Student: What is the target, and where does the binder sit?

Tutor: It is N-acetylserotonin O-methyltransferase-like protein isoform X2 from Apocrita, or possibly one domain of it. An 80-residue minibinder pairs with one of its strands, lays a helix alongside and extends a tail over a nearby patch. The structures and effects on binding all come from computation, not experiment.

Student: Here is the target: MLESTVQVLASGRTILASGSPRRQDIMRHLRINAEVVPSLYDEKLDRSKYKGHGEYVQDIAKYKVHEVYERLKGDLVPPSLIIGGDTMVTMGDVIYGKPRSEVEAFQMLSSLANKQHIVYTGVCLKTPKSELQFYEAAKVKFGDISEKQIREYIKTGIKQEATVFRV

And the starting binder: GKKKFEIKVREDDDGIVTINAKFDSYADEEDEEEAFEEMMKLAKEFGIDTGLVELMYLIHKAIRKLAKEDYKKNFFDIFD

Computed backbone of the complex, before any changes:
Amino acid sequence: MLESTVQVLASGRTILASGSPRRQDIMRHLRINAEVVPSLYDEKLDRSKYKGHGEYVQDIAKYKVHEVYERLKGDLVPPSLIIGGDTMVTMGDVIYGKPRSEVEAFQMLSSLANKQHIVYTGVCLKTPKSELQFYEAAKVKFGDISEKQIREYIKTGIKQEATVFRV
Amino acid sequence: GKKKFEIKVREDDDGIVTINAKFDSYADEEDEEEAFEEMMKLAKEFGIDTGLVELMYLIHKAIRKLAKEDYKKNFFDIFD
Repeated sequence: MLESTVQVLASGRTILASGSPRRQDIMRHLRINAEVVPSLYDEKLDRSKYKGHGEYVQDIAKYKVHEVYERLKGDLVPPSLIIGGDTMVTMGDVIYGKPRSEVEAFQMLSSLANKQHIVYTGVCLKTPKSELQFYEAAKVKFGDISEKQIREYIKTGIKQEATVFRV
Repeated sequence: GKKKFEIKVREDDDGIVTINAKFDSYADEEDEEEAFEEMMKLAKEFGIDTGLVELMYLIHKAIRKLAKEDYKKNFFDIFD
């Protein structure tokens, strides 16, 4: 069974190289007991060197995982599995990062409202001798959302959200 | 044809074998299953723990399922 095989793989020291609550939720859903060690990778990877968003985000995920592996591989009990990821929201050539303010959050959501965009997720799975890297592109469209709904979401959703957006 | 995924394998100078996969935004369940089977075959051929491929598949399904929910509930938390 997939769960049994994954539990054997994750039976040693397993690391989630991300502080992301969403990625921690994925680990819990999969019943993987991962030690959270956020990556210290400083995302200075030159986006212009990449032809696609997917390849870019995949390499970010890889470097986040590699940074954590390099820090921990000399431990008395080194990691047997490290899991990491990175996510980008895009619309054409426009890349949306995490907003730094409520003004930026409002501008971003207003730009995405009732429009199709692509979410790229890069993932890196590493053992001492092997790596599996992949990325996904998911096409997503927000439903109709009002300025009031956006404002309500920002007031609560930066910390805790309501289900405002429809796909 | 229209192939909705690409898979590459490489081995570096330290003997570390990497499987690299890309899934197009138009990939459907059939494309995903075909890719999973190919990755399993490659993992076996190159001595990679097939548990990694199985874990990849579970994470892939979770990402697809949760992307819509994260978008609705925790949009800004999708950034790391």

Tutor: Each variant is compared with the parent, the best design so far. Replaced positions are the binder's, and the residues they touch are the target's.

Student: In the second helix, L66 rests on I26 and K73 grazes Y153. If we make L to V at position 66 and K to L at position 73, do we lose affinity?

Tutor: No, predicted affinity is kept. V66 meets R22 and L73 meets V164, apparently an even trade. A tie leaves the parent in place.

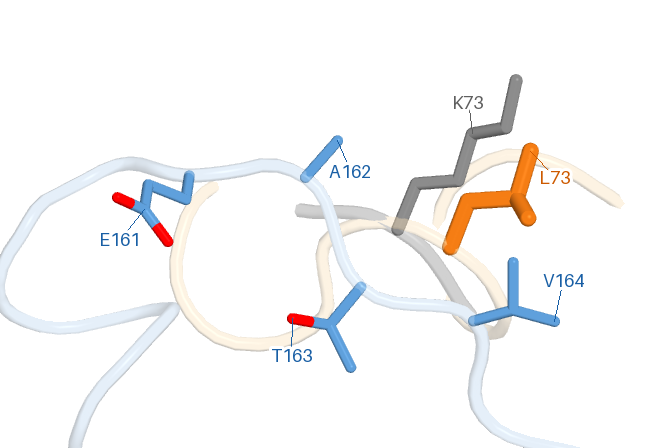
K to L at position 73, with the old side chain gray, the new orange, and target E161 through V164 blue. Throughout, dashed lines are the polar contacts of just the one model drawn; the text goes by what most predictions agree on, which may be fewer bonds.

Student: K72 lies against T163 and F165. Would K to Q at position 72 bind better or worse than the parent?

Tutor: Neither; the prediction is about the same. Q72 only brushes Y153, so the lysine's contacts seem dispensable.

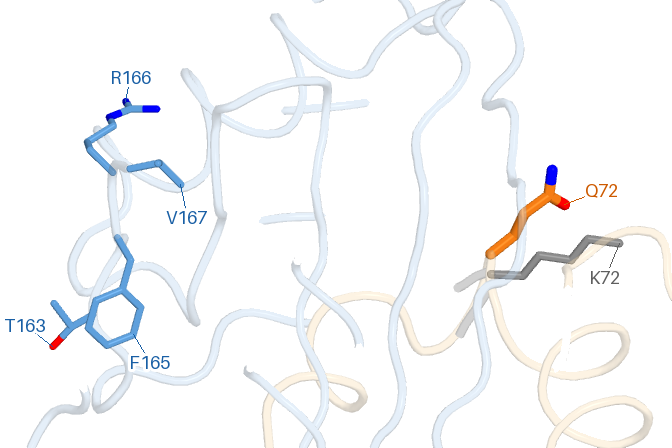
K to Q at position 72, with target T163, F165, R166 and V167.

Student: In the tail, I78 touches R22 and T87. Would ordering I to V at position 78 give me a better binder?

Tutor: No, an equivalent one is expected. The shorter valine skims those two, V89 and V119. Binder D80 trades a salt bridge with R23 for one with K98, so the tail may simply readjust.

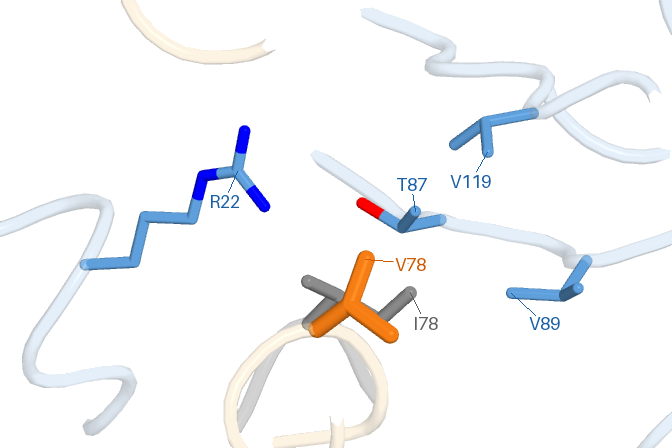
I to V at position 78, with target R22, T87, V89 and V119.

Student: L52, early in the second helix, contacts L9 and T127. How does L to F at position 52 affect the favourability of binding?

Tutor: It goes down in the model. F52 reaches L125 through T127 and S130 through L132, while binder I48 loses S130. The ring may be too bulky to fit without disturbing its neighbours.

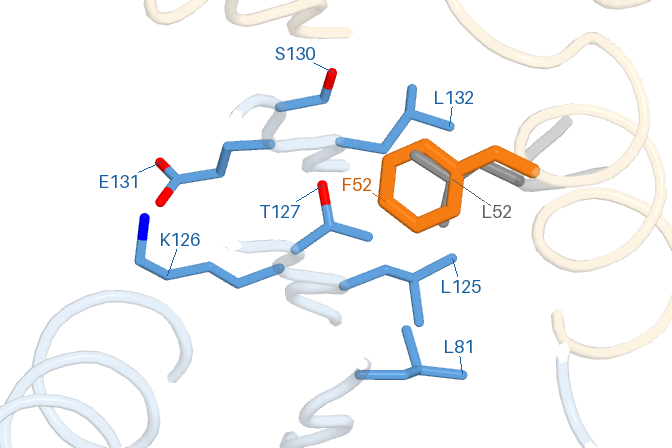
L to F at position 52, with target L125, T127, S130 and L132.

Student: F75 nestles among V89, M108, L109, F142 and Y153. If the parent acquires F to E at position 75, which way does binding move?

Tutor: Probably nowhere; the prediction stays flat. E75 keeps only a faint contact with F142. Binder N74 gains a hydrogen bond to the G143 backbone, but the contacts don't really explain this tolerance.

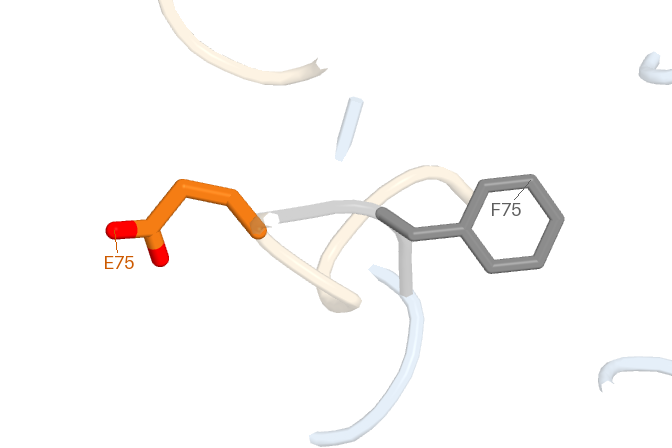
F to E at position 75, with the old binder overlaid on the new pose.

Student: Strand residue T18 touches E131 and Q133, while F79 sits among V89, Y96 through P99, and M108. With T to I at position 18 and F to W at position 79, do we lose affinity?

Tutor: No, we gain predicted affinity, and this becomes the parent. I18 keeps Q133. W79 retains the phenylalanine's partners and adds a hydrogen bond to the Y96 backbone. Tryptophan's ring NH and isoleucine's preference for strands could both help, so neither gets sole credit.

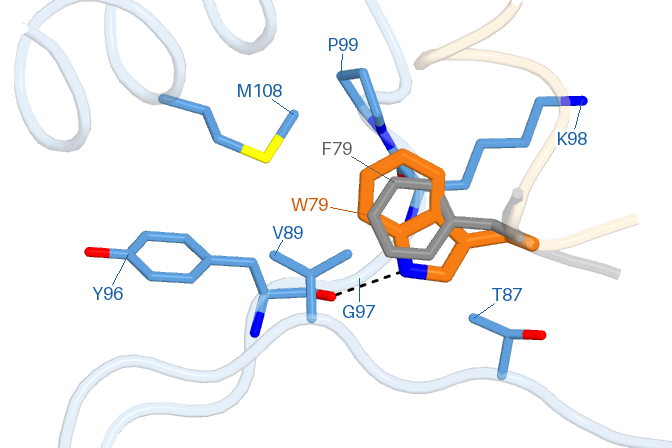
F to W at position 79, with target V89, Y96, P99 and M108.

Student: F23, ending the paired strand, leans on F134. Would F to I at position 23 bind better or worse?

Tutor: Better, by prediction, so it is carried forward too. I23 keeps F134 and makes a backbone hydrogen bond with Y135, while binder F36 now reaches F134. A smaller, beta-branched residue may steady the strand and leave its neighbours room.

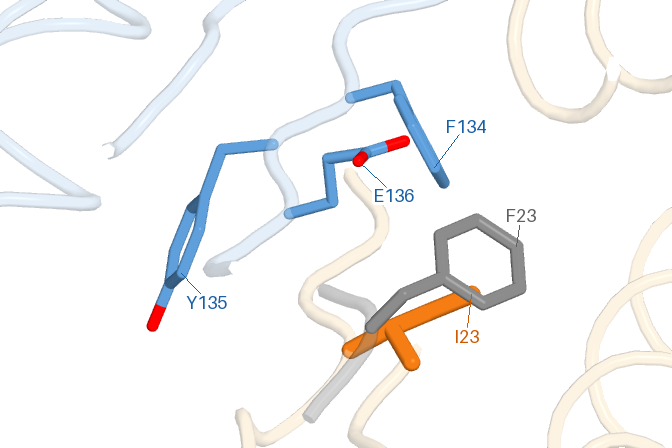
F to I at position 23, with target F134, Y135 and E136.

Student: N20 hydrogen-bonds to Q58 and Q133, and L58 touches M1 and L30. Would ordering N to V at position 20 with L to H at position 58 give me a better binder?

Tutor: No, a worse one is expected. V20 rests on Q133 without those hydrogen bonds, and H58 shifts to L2. Lost bonds, a more polar residue in a greasy spot, or both could be responsible.

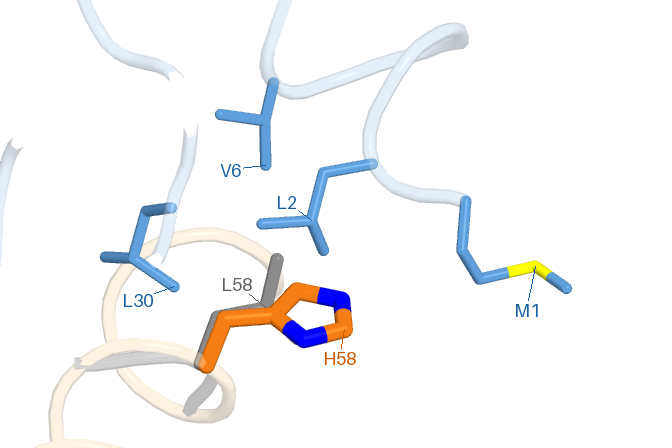
L to H at position 58, with target M1, L2, V6 and L30.

Student: The G51 backbone hydrogen-bonds to S4 and T5, and K72 now lacks a steady partner. How do G to R at position 51 and K to Q at position 72 affect favourability?

Tutor: Computed favourability falls. R51 lies against T5 and L9 without those bonds, and Q72 makes only glancing contacts. Glutamine is tolerated in the earlier parent, so I suspect the arginine.

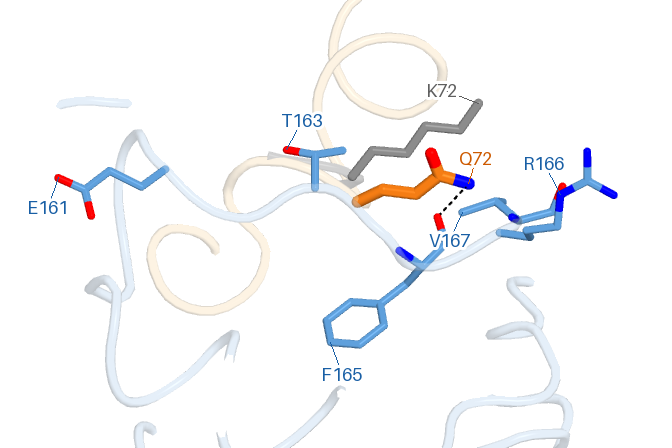
K to Q at position 72, with target E161, T163, F165 and V167.

Student: I16 touches K129 and S130; I78 now touches R22 and V89, with its backbone bonded to T87. Given I to L at position 16 and I to K at position 78, where does binding move?

Tutor: Downward, the model suggests. L16 keeps both partners, but K78 holds none. Lysine may suit that partly hydrophobic spot poorly, especially beside positive R22, though binder V17 also loses its backbone bond to K129.

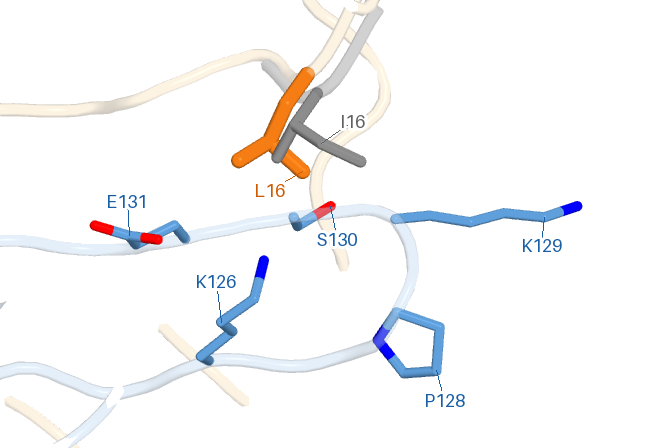
I to L at position 16, with target K129, S130 and E131.

Student: V17 pairs with the backbones of K129 and E131, and L52 contacts L125, T127 and L132. With V to A at position 17 and L to D at position 52, do we lose affinity?

Tutor: No, modelled affinity holds, although A17 merely grazes K129 and D52 keeps only T127. A salt bridge from binder D70 to R22 may compensate. Position 52 perhaps tolerates lost packing better than added bulk.

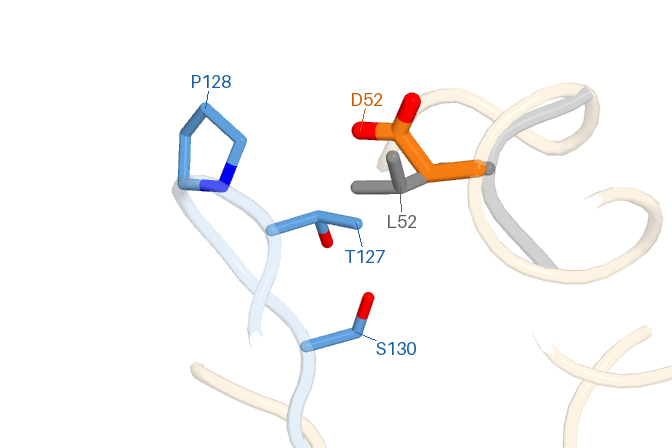
L to D at position 52, with target T127, P128 and S130 and the old binder overlaid on the new pose.

Student: H60 touches F134 and hydrogen-bonds to E136, while A67 hardly reaches R22. Would H to I at position 60 with A to D at position 67 bind better or worse?

Tutor: Worse, by prediction. D67 forms a salt bridge with R22, and I60 keeps F134 but loses E136. That lost bond may outweigh the exposed bridge, but the two effects aren't separated.

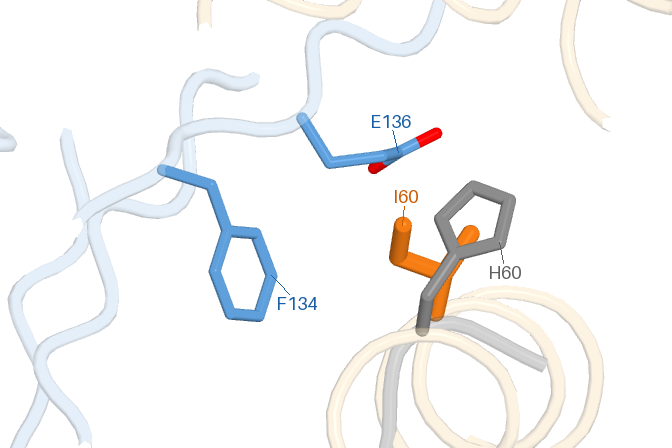
H to I at position 60, with target F134 and E136.

Student: E54 touches M1 and L2, hydrogen-bonding to T5 and the L2 backbone, near G51's bonds to S4 and T5. Would ordering G to R at position 51 with E to K at position 54 improve my binder?

Tutor: No, it is predicted to be worse. R51 again meets T5 and L9, while K54 only skims T5 and V6. Both positions lose hydrogen bonds, probably loosening their hold on the target's N-terminus.

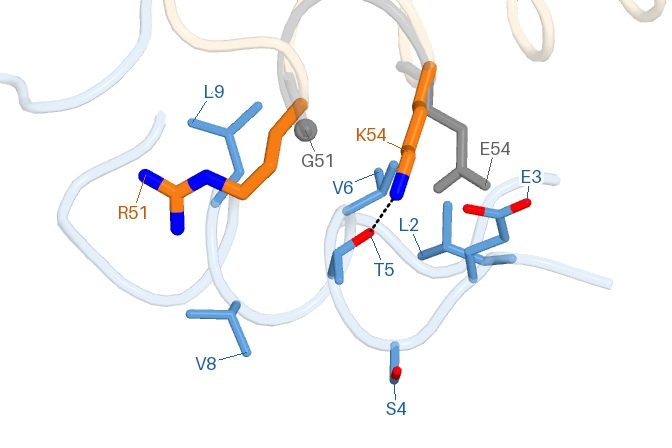
G to R at position 51 and E to K at position 54, with target L2, S4, T5 and L9.

Student: And how is favourability affected by G to R at position 51 alone, where glycine bonds to S4 and T5?

Tutor: It drops sharply in the model. R51 trades those bonds for contact with T5 and L9, and binder V17, A21 and I23 lose contacts along the strand. Glycine probably permits a close approach that arginine blocks. Why the paired replacements suffer less is unclear.

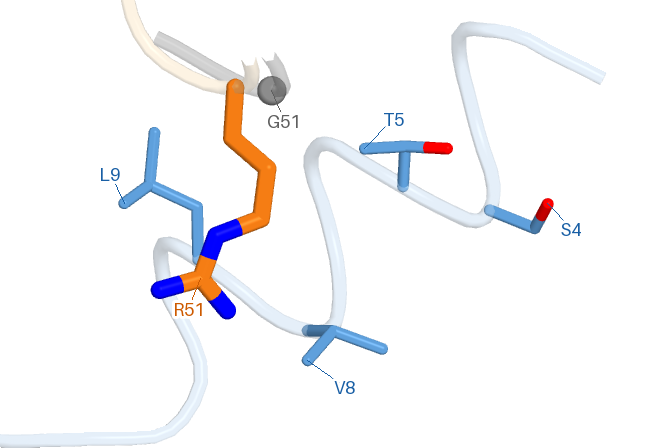
G to R at position 51, with target S4, T5, V8 and L9.

Student: I48 touches S130. Y71 sits against H117, V119, V140 and F142, hydrogen-bonding to H117. If the parent acquires I to T at position 48 and Y to M at position 71, which way does binding move?

Tutor: Most likely downward, by prediction. T48 gains a hydrogen bond to S130, but M71 keeps only V140 and F142. Losing tyrosine's ring and hydroxyl is a plausible cause, though threonine may contribute.

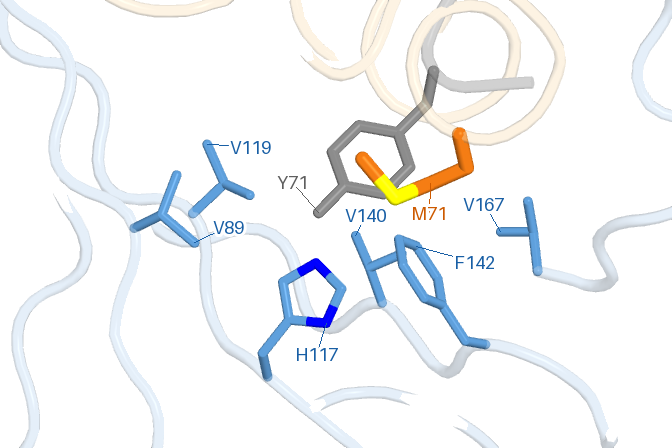
Y to M at position 71, with target H117, V119, V140 and F142.

Student: Which design comes out best?

Tutor: The one carrying T to I at position 18, F to I at position 23 and F to W at position 79. It is predicted to bind better than the start, with a confidently modelled interface.

Its sequence is: GKKKFEIKVREDDDGIVIINAKIDSYADEEDEEEAFEEMMKLAKEFGIDTGLVELMYLIHKAIRKLAKEDYKKNFFDIWD

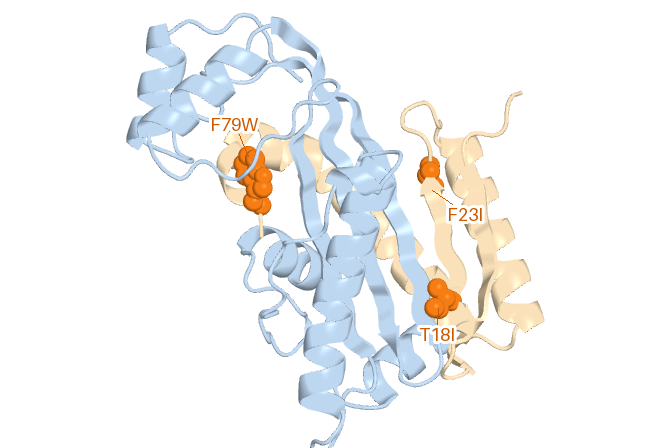
The final complex, with the target pale blue, the binder pale orange and the replaced side chains as orange spheres.

Student: So what does this target want from a binder?

Tutor: The predictions favor a strand at binder positions 17 to 23 paired with target K129 through Y135, with isoleucine at 23 against F134. They favor tryptophan at 79 beside Y96 and isoleucine at 18, judged only together. Along the helix, hydrophobic L55, M56 and I59 cover target V123 and L125, and G51 sits close to the target's N-terminus.

Paired replacements suggest, less firmly, keeping the binder's hydrogen-bonding N20, E54, H60 and Y71 and hydrophobic residues at 58 and 78. Positions 66, 72, 73 and 75 look forgiving in the starting design. The clearest things to avoid are phenylalanine at 52 and, above all, arginine at 51.